The target is a winged helix-turn-helix transcriptional regulator from Clostridia.

Target sequence: MTDSDYARICKALGDGIRIKIFNILKKDKLTAYKILGKFDITQPTLSYHMRILTQSGLINAQKDGRWTYYSIDQTALEDFLDFLKS

Starting nanobody, numbered sequentially along the chain: QVQLQESGGGLVQAGGSLRLSCAASGSTDSIFYVGWYRQAPGKEREFVAGIFSEGKTLYADSVKGRFTISRDNDTVYLQMNSLKPEDTAVYYCAAIDDDDFLFEENYDYWGQGTQVTVSS

Co-folded model of the target and the binder:
Amino acid sequence: MTDSDYARICKALGDGIRIKIFNILKKDKLTAYKILGKFDITQPTLSYHMRILTQSGLINAQKDGRWTYYSIDQTALEDFLDFLKS
Amino acid sequence: QVQLQESGGGLVQAGGSLRLSCAASGSTDSIFYVGWYRQAPGKEREFVAGIFSEGKTLYADSVKGRFTISRDNDTVYLQMNSLKPEDTAVYYCAAIDDDDFLFEENYDYWGQGTQVTVSS
Repeated sequence: MTDSDYARICKALGDGIRIKIFNILKKDKLTAYKILGKFDITQPTLSYHMRILTQSGLINAQKDGRWTYYSIDQTALEDFLDFLKS
Repeated sequence: QVQLQESGGGLVQAGGSLRLSCAASGSTDSIFYVGWYRQAPGKEREFVAGIFSEGKTLYADSVKGRFTISRDNDTVYLQMNSLKPEDTAVYYCAAIDDDDFLFEENYDYWGQGTQVTVSS
């Protein structure tokens, strides 16, 4: 990843709601419906945050049948952690 | 296949009410989520309200307390009360067969739209 990619990840994590979404995804992948059910926020607000998280490369969206699952990209997370330690 | 048909638009004075209908026909059993969107001239289309097949409802902040979405069989309604000039727009209903409801570019079916005009 480039410095621009790392900056995008930093921006994605630089919000209280996005940190909370990241934390719930540590335990398991979740659908948009389940993520929305854990917060008292609107659909446009969740859409805004999820777009930032997925565009950063830190969160993946994968379809499985009728469901779209969001999960942490472990390769991106490991590369970002290595960047921070270096 | 699913077809969506909006109705109920029109001209109304500020403070008035309108009720929009979105009638779905075809293979409607697969619908997971129906959303209402609106687009004013020169503006981007924006989310208004939505309803999941199991009955949970969602609202944009700008319409909470004024608009109510509901469903009866294959028809979704949007009751719009306390209308304001800024509510003037073409209103579209849209439907999606799966959980990918966050992003409007992924919706499977769109209606043709119904004009709502709120005069001051």

Every structure and binding outcome here is a computer prediction, judged by how a model scores the interface, and none has been measured.

Round 1 makes the swap F101L in the nanobody's CDR3, and predicted affinity falls. Phe101 rests against the target's Ala32, Tyr33, Leu36 and Gln43, while the leucine variant has no reliable docked position. Leucine is just as greasy but smaller and not flat, so it probably fills this patch less well. The starting design remains the template, the best design so far, on which the next swaps are made.

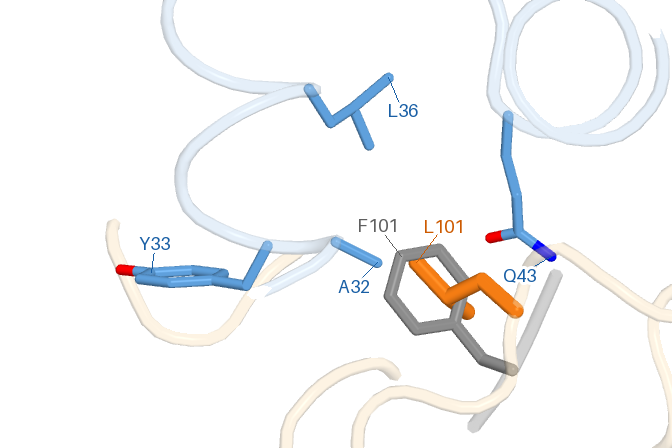
F101L beside the target's Ala32, Tyr33, Leu36 and Gln43, with the old side chain gray, the new one orange and target residues blue. Here and below, any dashes link polar atoms that lie close in one sampled model; the text counts only contacts that most of the models share.

Round 2 tries F103Y, also in CDR3, and predicted affinity rises. Phe103 lies against the target's Ser47, Met50 and Arg51; tyrosine keeps Ser47 and Arg51 but leaves Met50. A hydroxyl plausibly suits these polar neighbors. Elsewhere, the nanobody's Phe32 and Phe52 gain contact with target Tyr33 and Leu36 respectively, while its own Tyr33 loses a hydrogen bond to Gln43. This variant becomes the template.

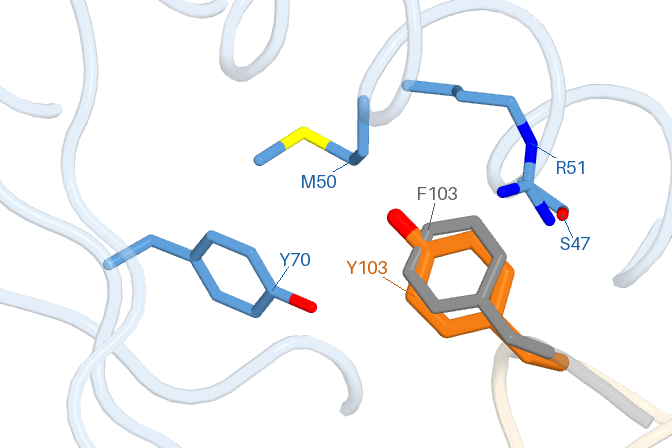
F103Y with the target's Ser47, Met50, Arg51 and Tyr70.

Round 3 combines Y59T+D99E+E105W, giving a far poorer predicted binder that the model cannot place with confidence. In the template, CDR2's Tyr59 only grazes the target's Thr42. In CDR3, Asp99 pairs backbone to backbone with target Arg66 and leans on Trp67, and Glu105 forms a salt bridge with Arg51. Tryptophan cannot supply that charge, though any of the three swaps could contribute.

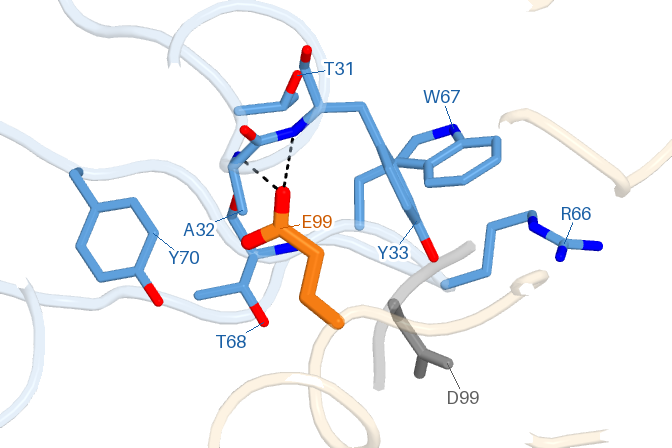
D99E among the target's Ala32, Tyr33, Arg66 and Trp67.

With Y33Q+F52V+F101L in round 4, predicted affinity falls sharply and no dependable pose emerges. The nanobody's Tyr33, in CDR1, has only a faint contact with Gln43, but Phe52 in CDR2 and Phe101 both press on the target's Tyr33 and Leu36. Shrinking both rings likely strips cover from that hydrophobic surface.

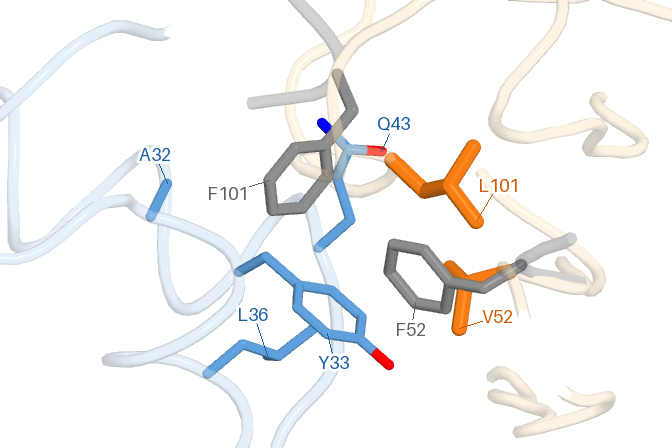
F101L and F52V, laid onto the earlier design's pose, with the target's Ala32, Tyr33, Leu36 and Gln43.

Round 5 tests K56R in CDR2, and the predicted effect is neutral. Lys56 just brushes the target's Tyr33, whereas arginine reaches Leu36, lying against it and hydrogen bonding to its backbone. The added contacts bring no clear advantage, so the template keeps lysine.

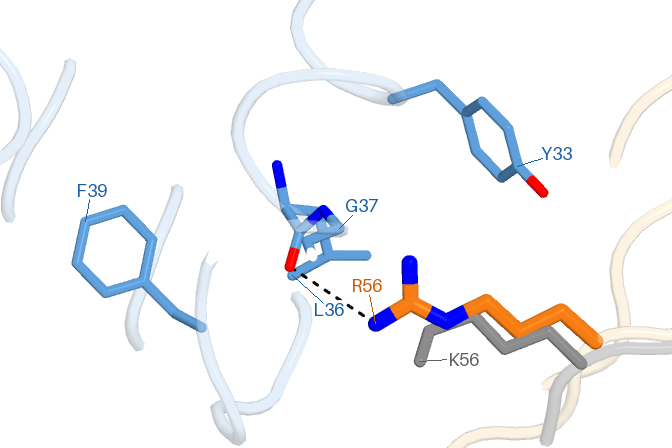
K56R near the target's Tyr33, Leu36, Gly37 and Phe39.

The round 6 variant, S30V+F52L+E54S, is much inferior by the score, and its placement is uncertain. CDR1's Ser30 bonds to the target's Arg66 through its backbone, which valine could in principle also do. Phe52 and Glu54 both lie against target Tyr33, with Glu54 adding a hydrogen bond. Trimming both may leave that ring poorly held.

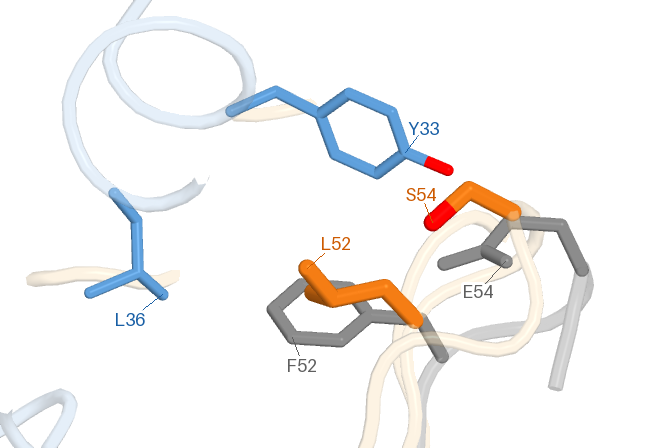
F52L and E54S next to the target's Tyr33 and Leu36.

Round 7 brings L58N+D98S+L102D, and the predicted effect is strongly negative, with no trustworthy complex. Leu58 in CDR2 touches the target's Leu36, Thr42 and Gln43, and Asp98 in CDR3 rests on Arg66. Leu102 nestles among target Ala32, Leu46, Ser47, Met50 and Tyr70. Burying a charge in that largely nonpolar pocket is the likeliest problem, although it is not tested alone.

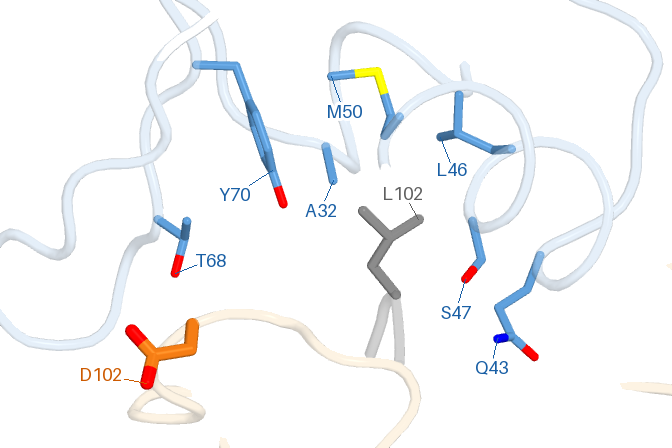
L102D, laid onto the earlier design's pose, among the target's Ala32, Leu46, Ser47, Met50 and Tyr70.

In round 8, D99L+L102K+Y107N makes a much poorer predicted binder, again without a credible pose. This time the pocket around Leu102 is offered a positive charge, which should be costly to bury too. Asp99, beside the target's Arg66 and Trp67, loses its polar side chain, and CDR3's Tyr107 gives up a ring that skims Gln43. The three effects cannot be separated.

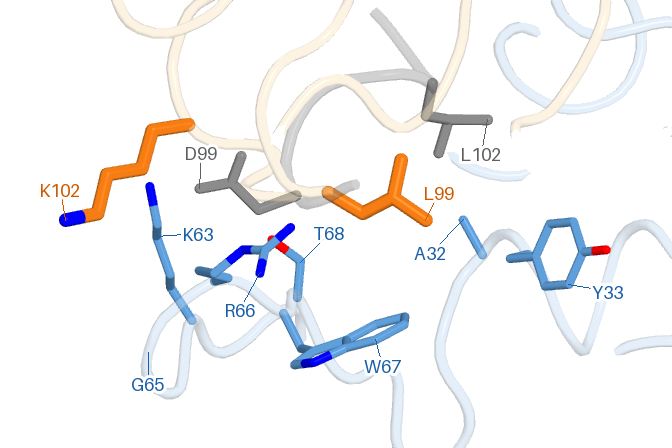
L102K and D99L, laid onto the earlier design's pose, near the target's Ala32, Tyr33, Lys63, Arg66 and Trp67.

Round 9 pairs K56Y+D98H. Predicted affinity falls steeply, and the model settles on no binding mode. Lys56 hardly meets the target's Tyr33, and Asp98 lies against Arg66. Both replacements bring rings that may be awkward to fit, but these modest contacts do not explain so large a drop.

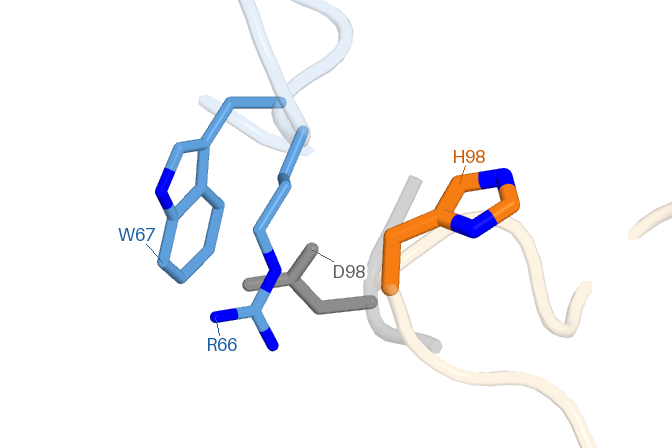
D98H, laid onto the earlier design's pose, by the target's Arg66 and Trp67.

Round 10 reworks CDR2 with K56M+L58H+Y59S, and predicted affinity stays about level. Met56 spreads across the target's Tyr33, Leu36 and Gly37. His58 gives up leucine's contact with Leu36 but hydrogen bonds to the Gln43 backbone, and Ser59 stays as marginal as the tyrosine was. The nanobody's Lys64 gains a salt bridge to Asp40, while Leu102 slips off Tyr70. Gains and losses seem to cancel, and the template is unchanged.

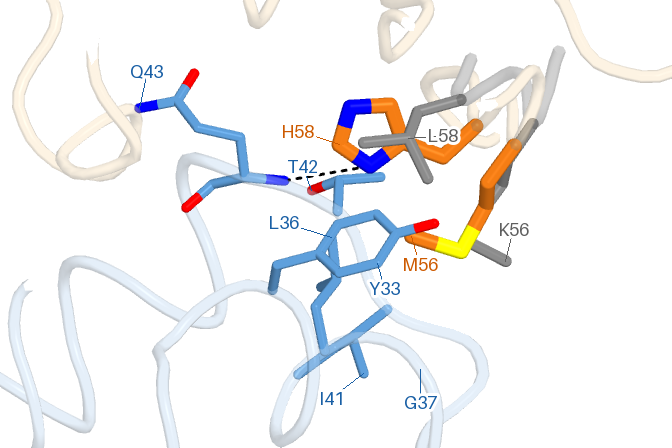
L58H and K56M along the target's Tyr33, Leu36, Gly37, Thr42 and Gln43.

Round 11 makes the single CDR3 swap D97E, and the predicted effect is heavily negative, leaving no convincing pose. Asp97 has only a glancing contact with the target's Arg66, and glutamate keeps the charge while adding one methylene. The contacts offer no explanation.

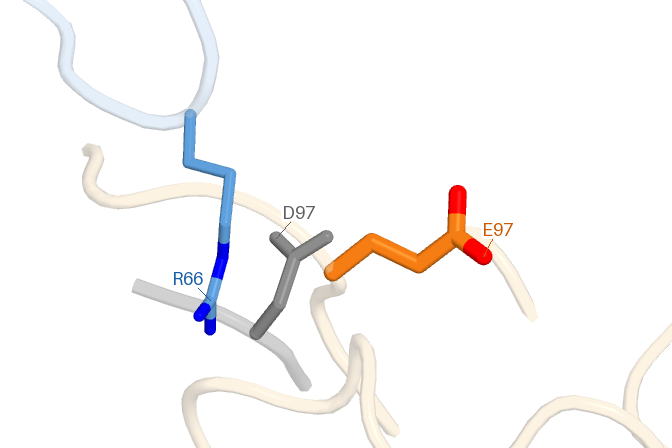
D97E beside the target's Arg66.

F52P+D99N+F101N, in round 12, is far inferior by the score and cannot be docked with confidence. It removes both phenylalanine rings from the target's Tyr33 and Leu36 and neutralizes Asp99 next to Arg66 and Trp67. Proline may also distort CDR2, so there are several plausible causes.

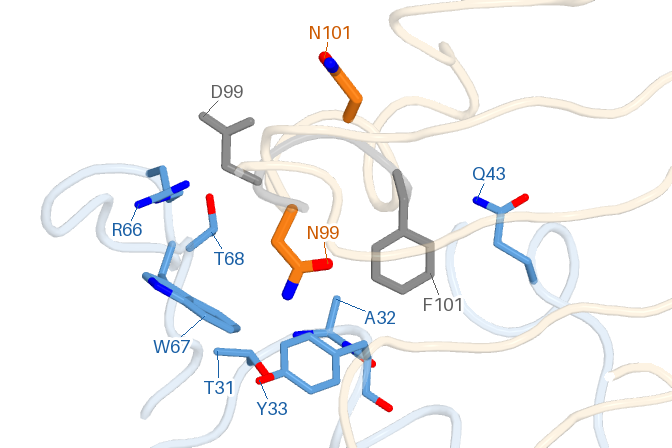
D99N and F101N with the target's Ala32, Tyr33, Gln43, Arg66 and Trp67.

Round 13 tries D98I+L102N, and predicted affinity falls a long way, with the pose unresolved. Isoleucine replaces the aspartate against the target's Arg66, and asparagine replaces the leucine that meets Leu46 and Met50. Acidic, basic and neutral polar residues at nanobody position 102 have now all accompanied large losses, which suggests a need for a hydrophobic side chain, though each came with other swaps.

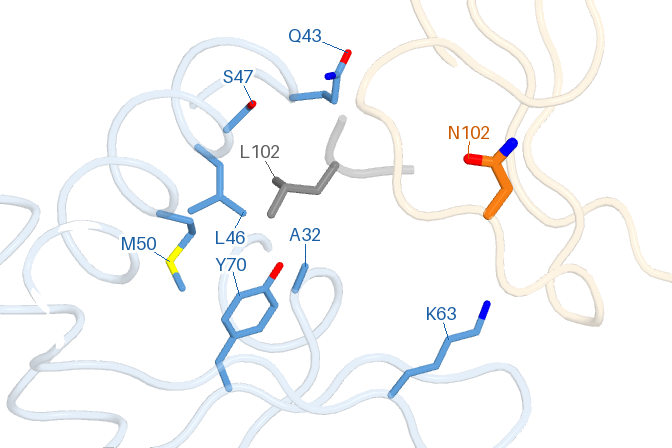
L102N, laid onto the earlier design's pose, among the target's Ala32, Leu46, Ser47, Met50 and Tyr70.

On its own in round 14, E105L yields a far poorer predicted binder with no reliable placement. Leucine cannot reproduce Glu105's salt bridge to the target's Arg51. Together with the tryptophan in round 3, this points to the charge pair as an important anchor.

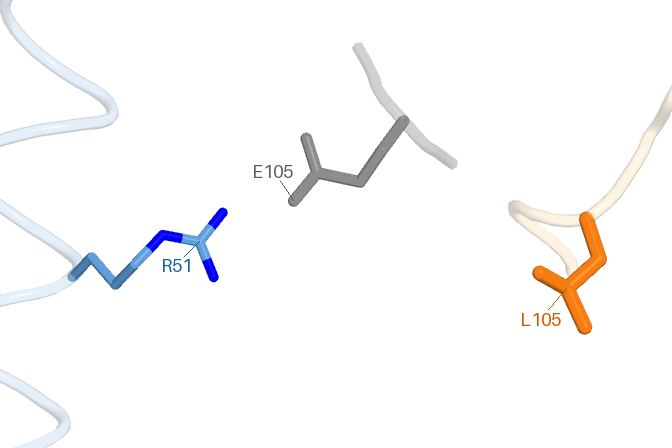
E105L, laid onto the earlier design's pose, facing the target's Arg51.

Round 15 joins E54D+K56R+D97E, and the predicted effect is positive. The shorter Asp54 keeps the hydrogen bond to the target's Tyr33, Arg56 lies against Tyr33 and Leu36 and bonds to the Leu36 backbone, and Glu97 only grazes Arg66, as aspartate did. Alone, K56R was neutral and D97E very costly, so a swap's effect evidently depends on its company. E54D is untested alone and cannot take the credit. All three enter the template.

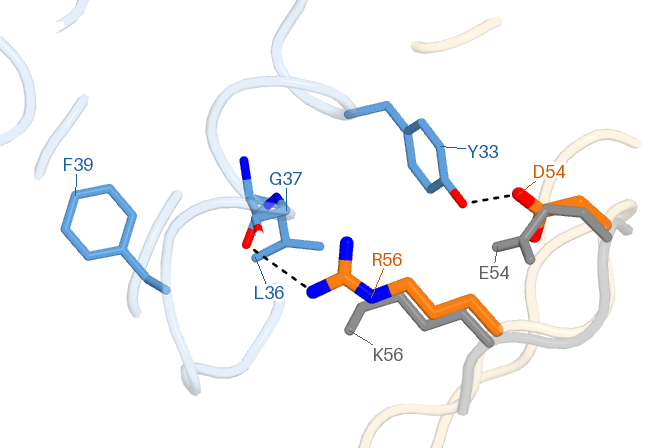
K56R and E54D near the target's Tyr33, Leu36, Gly37 and Phe39.

Round 16 applies L58N+D98T, and the result is superior by the score. Asn58 keeps leucine's contacts with the target's Leu36 and Gln43, adds Thr42, and hydrogen bonds to the Gln43 backbone. Thr98 stays on Arg66 but gives up a salt bridge that Asp98 makes with Lys63 in this template. The nanobody's Tyr33 regains its hydrogen bond to Gln43, while Leu102 loses one. Better polar pairing around Gln43 may be the benefit, and L58N now looks an unlikely cause of the round 7 loss. Both swaps are carried forward.

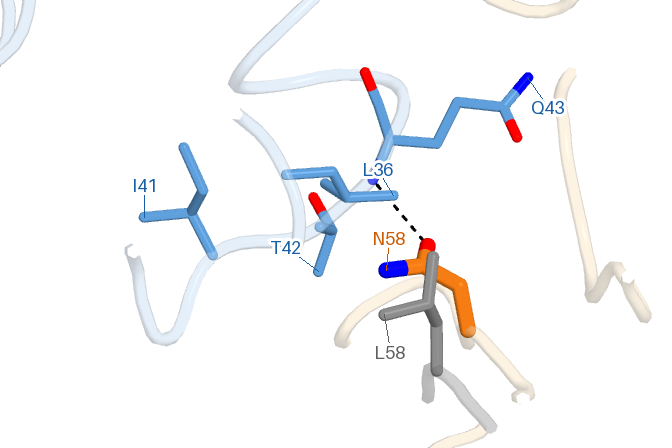
L58N against the target's Leu36, Ile41, Thr42 and Gln43.

With V34F+F52T in round 17, predicted affinity falls markedly. Position 34 in CDR1 makes no lasting target contact with either side chain. Thr52 still touches the target's Tyr33 but no longer reaches Leu36, and the framework's Tyr37 loses its hydrogen bond to Gln43. Lost hydrophobic cover fits the other swaps at position 52, though a bulky Phe34 could also disturb the nanobody's core.

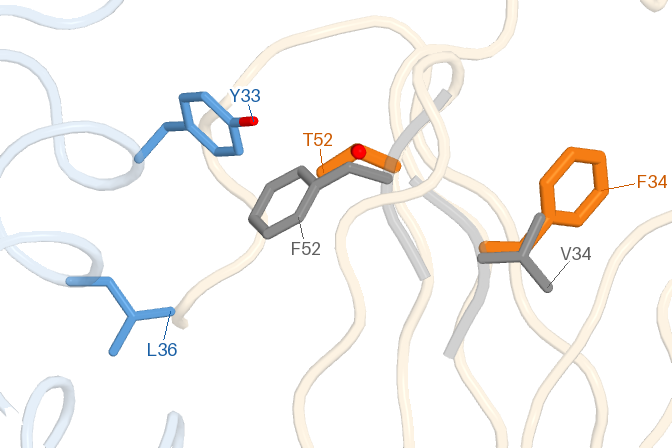
F52T and V34F with the target's Tyr33 and Leu36.

Round 18 tests Y33V+D54E, which is a poorer predicted binder. The nanobody's Tyr33 packs against and hydrogen bonds to the target's Gln43, and valine does neither. Glu54 meets the target's Tyr33 just as Asp54 does. The missing Gln43 contact is the more visible cause, but undoing part of round 15 may matter too.

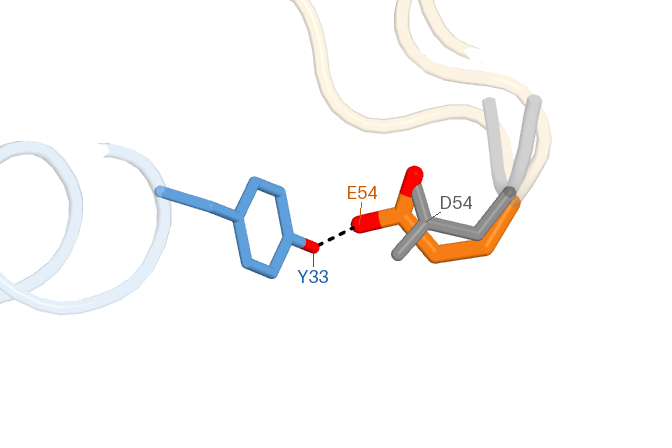
D54E beside the target's Tyr33.

Round 19 makes the swap Y107V, and the predicted effect is strongly negative. Tyr107 hydrogen bonds to the target's Gln43 in this template, while valine is out of steady contact. The nanobody's Tyr37 also loses its bond to Gln43, and new contacts between Arg56 and Leu36 do not compensate. The tyrosine probably helps organize the polar network around that glutamine.

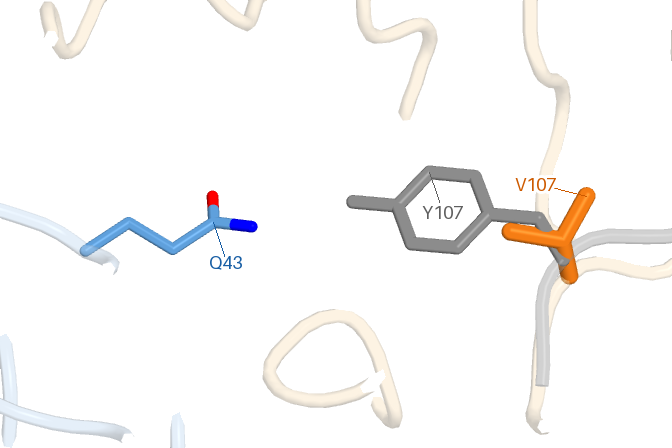
Y107V near the target's Gln43.

The best design overall is the round 16 template, carrying E54D+K56R+L58N+D97E+D98T+F103Y. It is a far better predicted binder than the starting nanobody, and its interface is modelled with confidence.

Final sequence: QVQLQESGGGLVQAGGSLRLSCAASGSTDSIFYVGWYRQAPGKEREFVAGIFSDGRTNYADSVKGRFTISRDNDTVYLQMNSLKPEDTAVYYCAAIETDDFLYEENYDYWGQGTQVTVSS

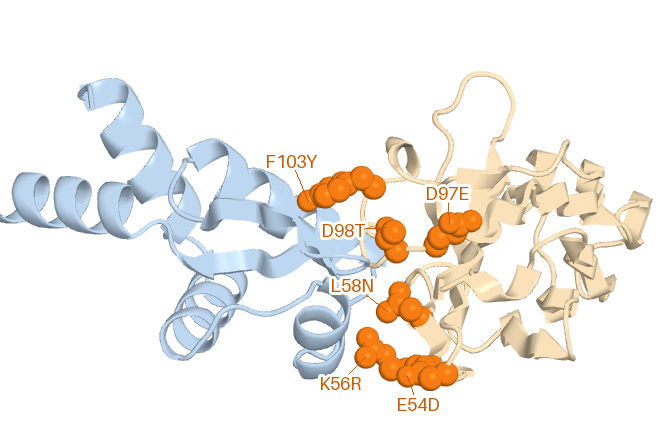
The whole final complex, with the target pale blue, the nanobody pale orange and the side chains that differ from the start shown as orange spheres.

The predictions favor a binder that covers the target's hydrophobic patches and satisfies the polar groups around them. Aromatic rings at nanobody positions 52 and 101 suit the target's Tyr33 and Leu36, and leucine at 102 suits the pocket formed by Ala32, Leu46, Ser47 and Met50. Target Gln43 is a hub, hydrogen bonded by the nanobody's Tyr33, Tyr37 and Tyr107, with Asn58 reaching its backbone. Target Arg51 calls for an acid at 105 and favors tyrosine at 103, which in the final model bonds to the backbones of Ser47 and Arg51.

At the target's Arg66 and Trp67, the favored arrangement is backbone bonding from nanobody positions 30, 97 and 99, with aspartate kept at 99, although that residue is never changed alone. Acids at 54 and 100 supply a hydrogen bond to target Tyr33 and a salt bridge to Lys63 respectively. Nanobody positions 56, 58 and 59 allow more variety, while the outcomes at 97 and 98 depend on the residue and its accompanying swaps. The predictions argue against shrinking the aromatic anchors, putting polar or charged side chains at 102, removing the charge at 105, or taking hydrogen-bonding partners away from the target's Gln43.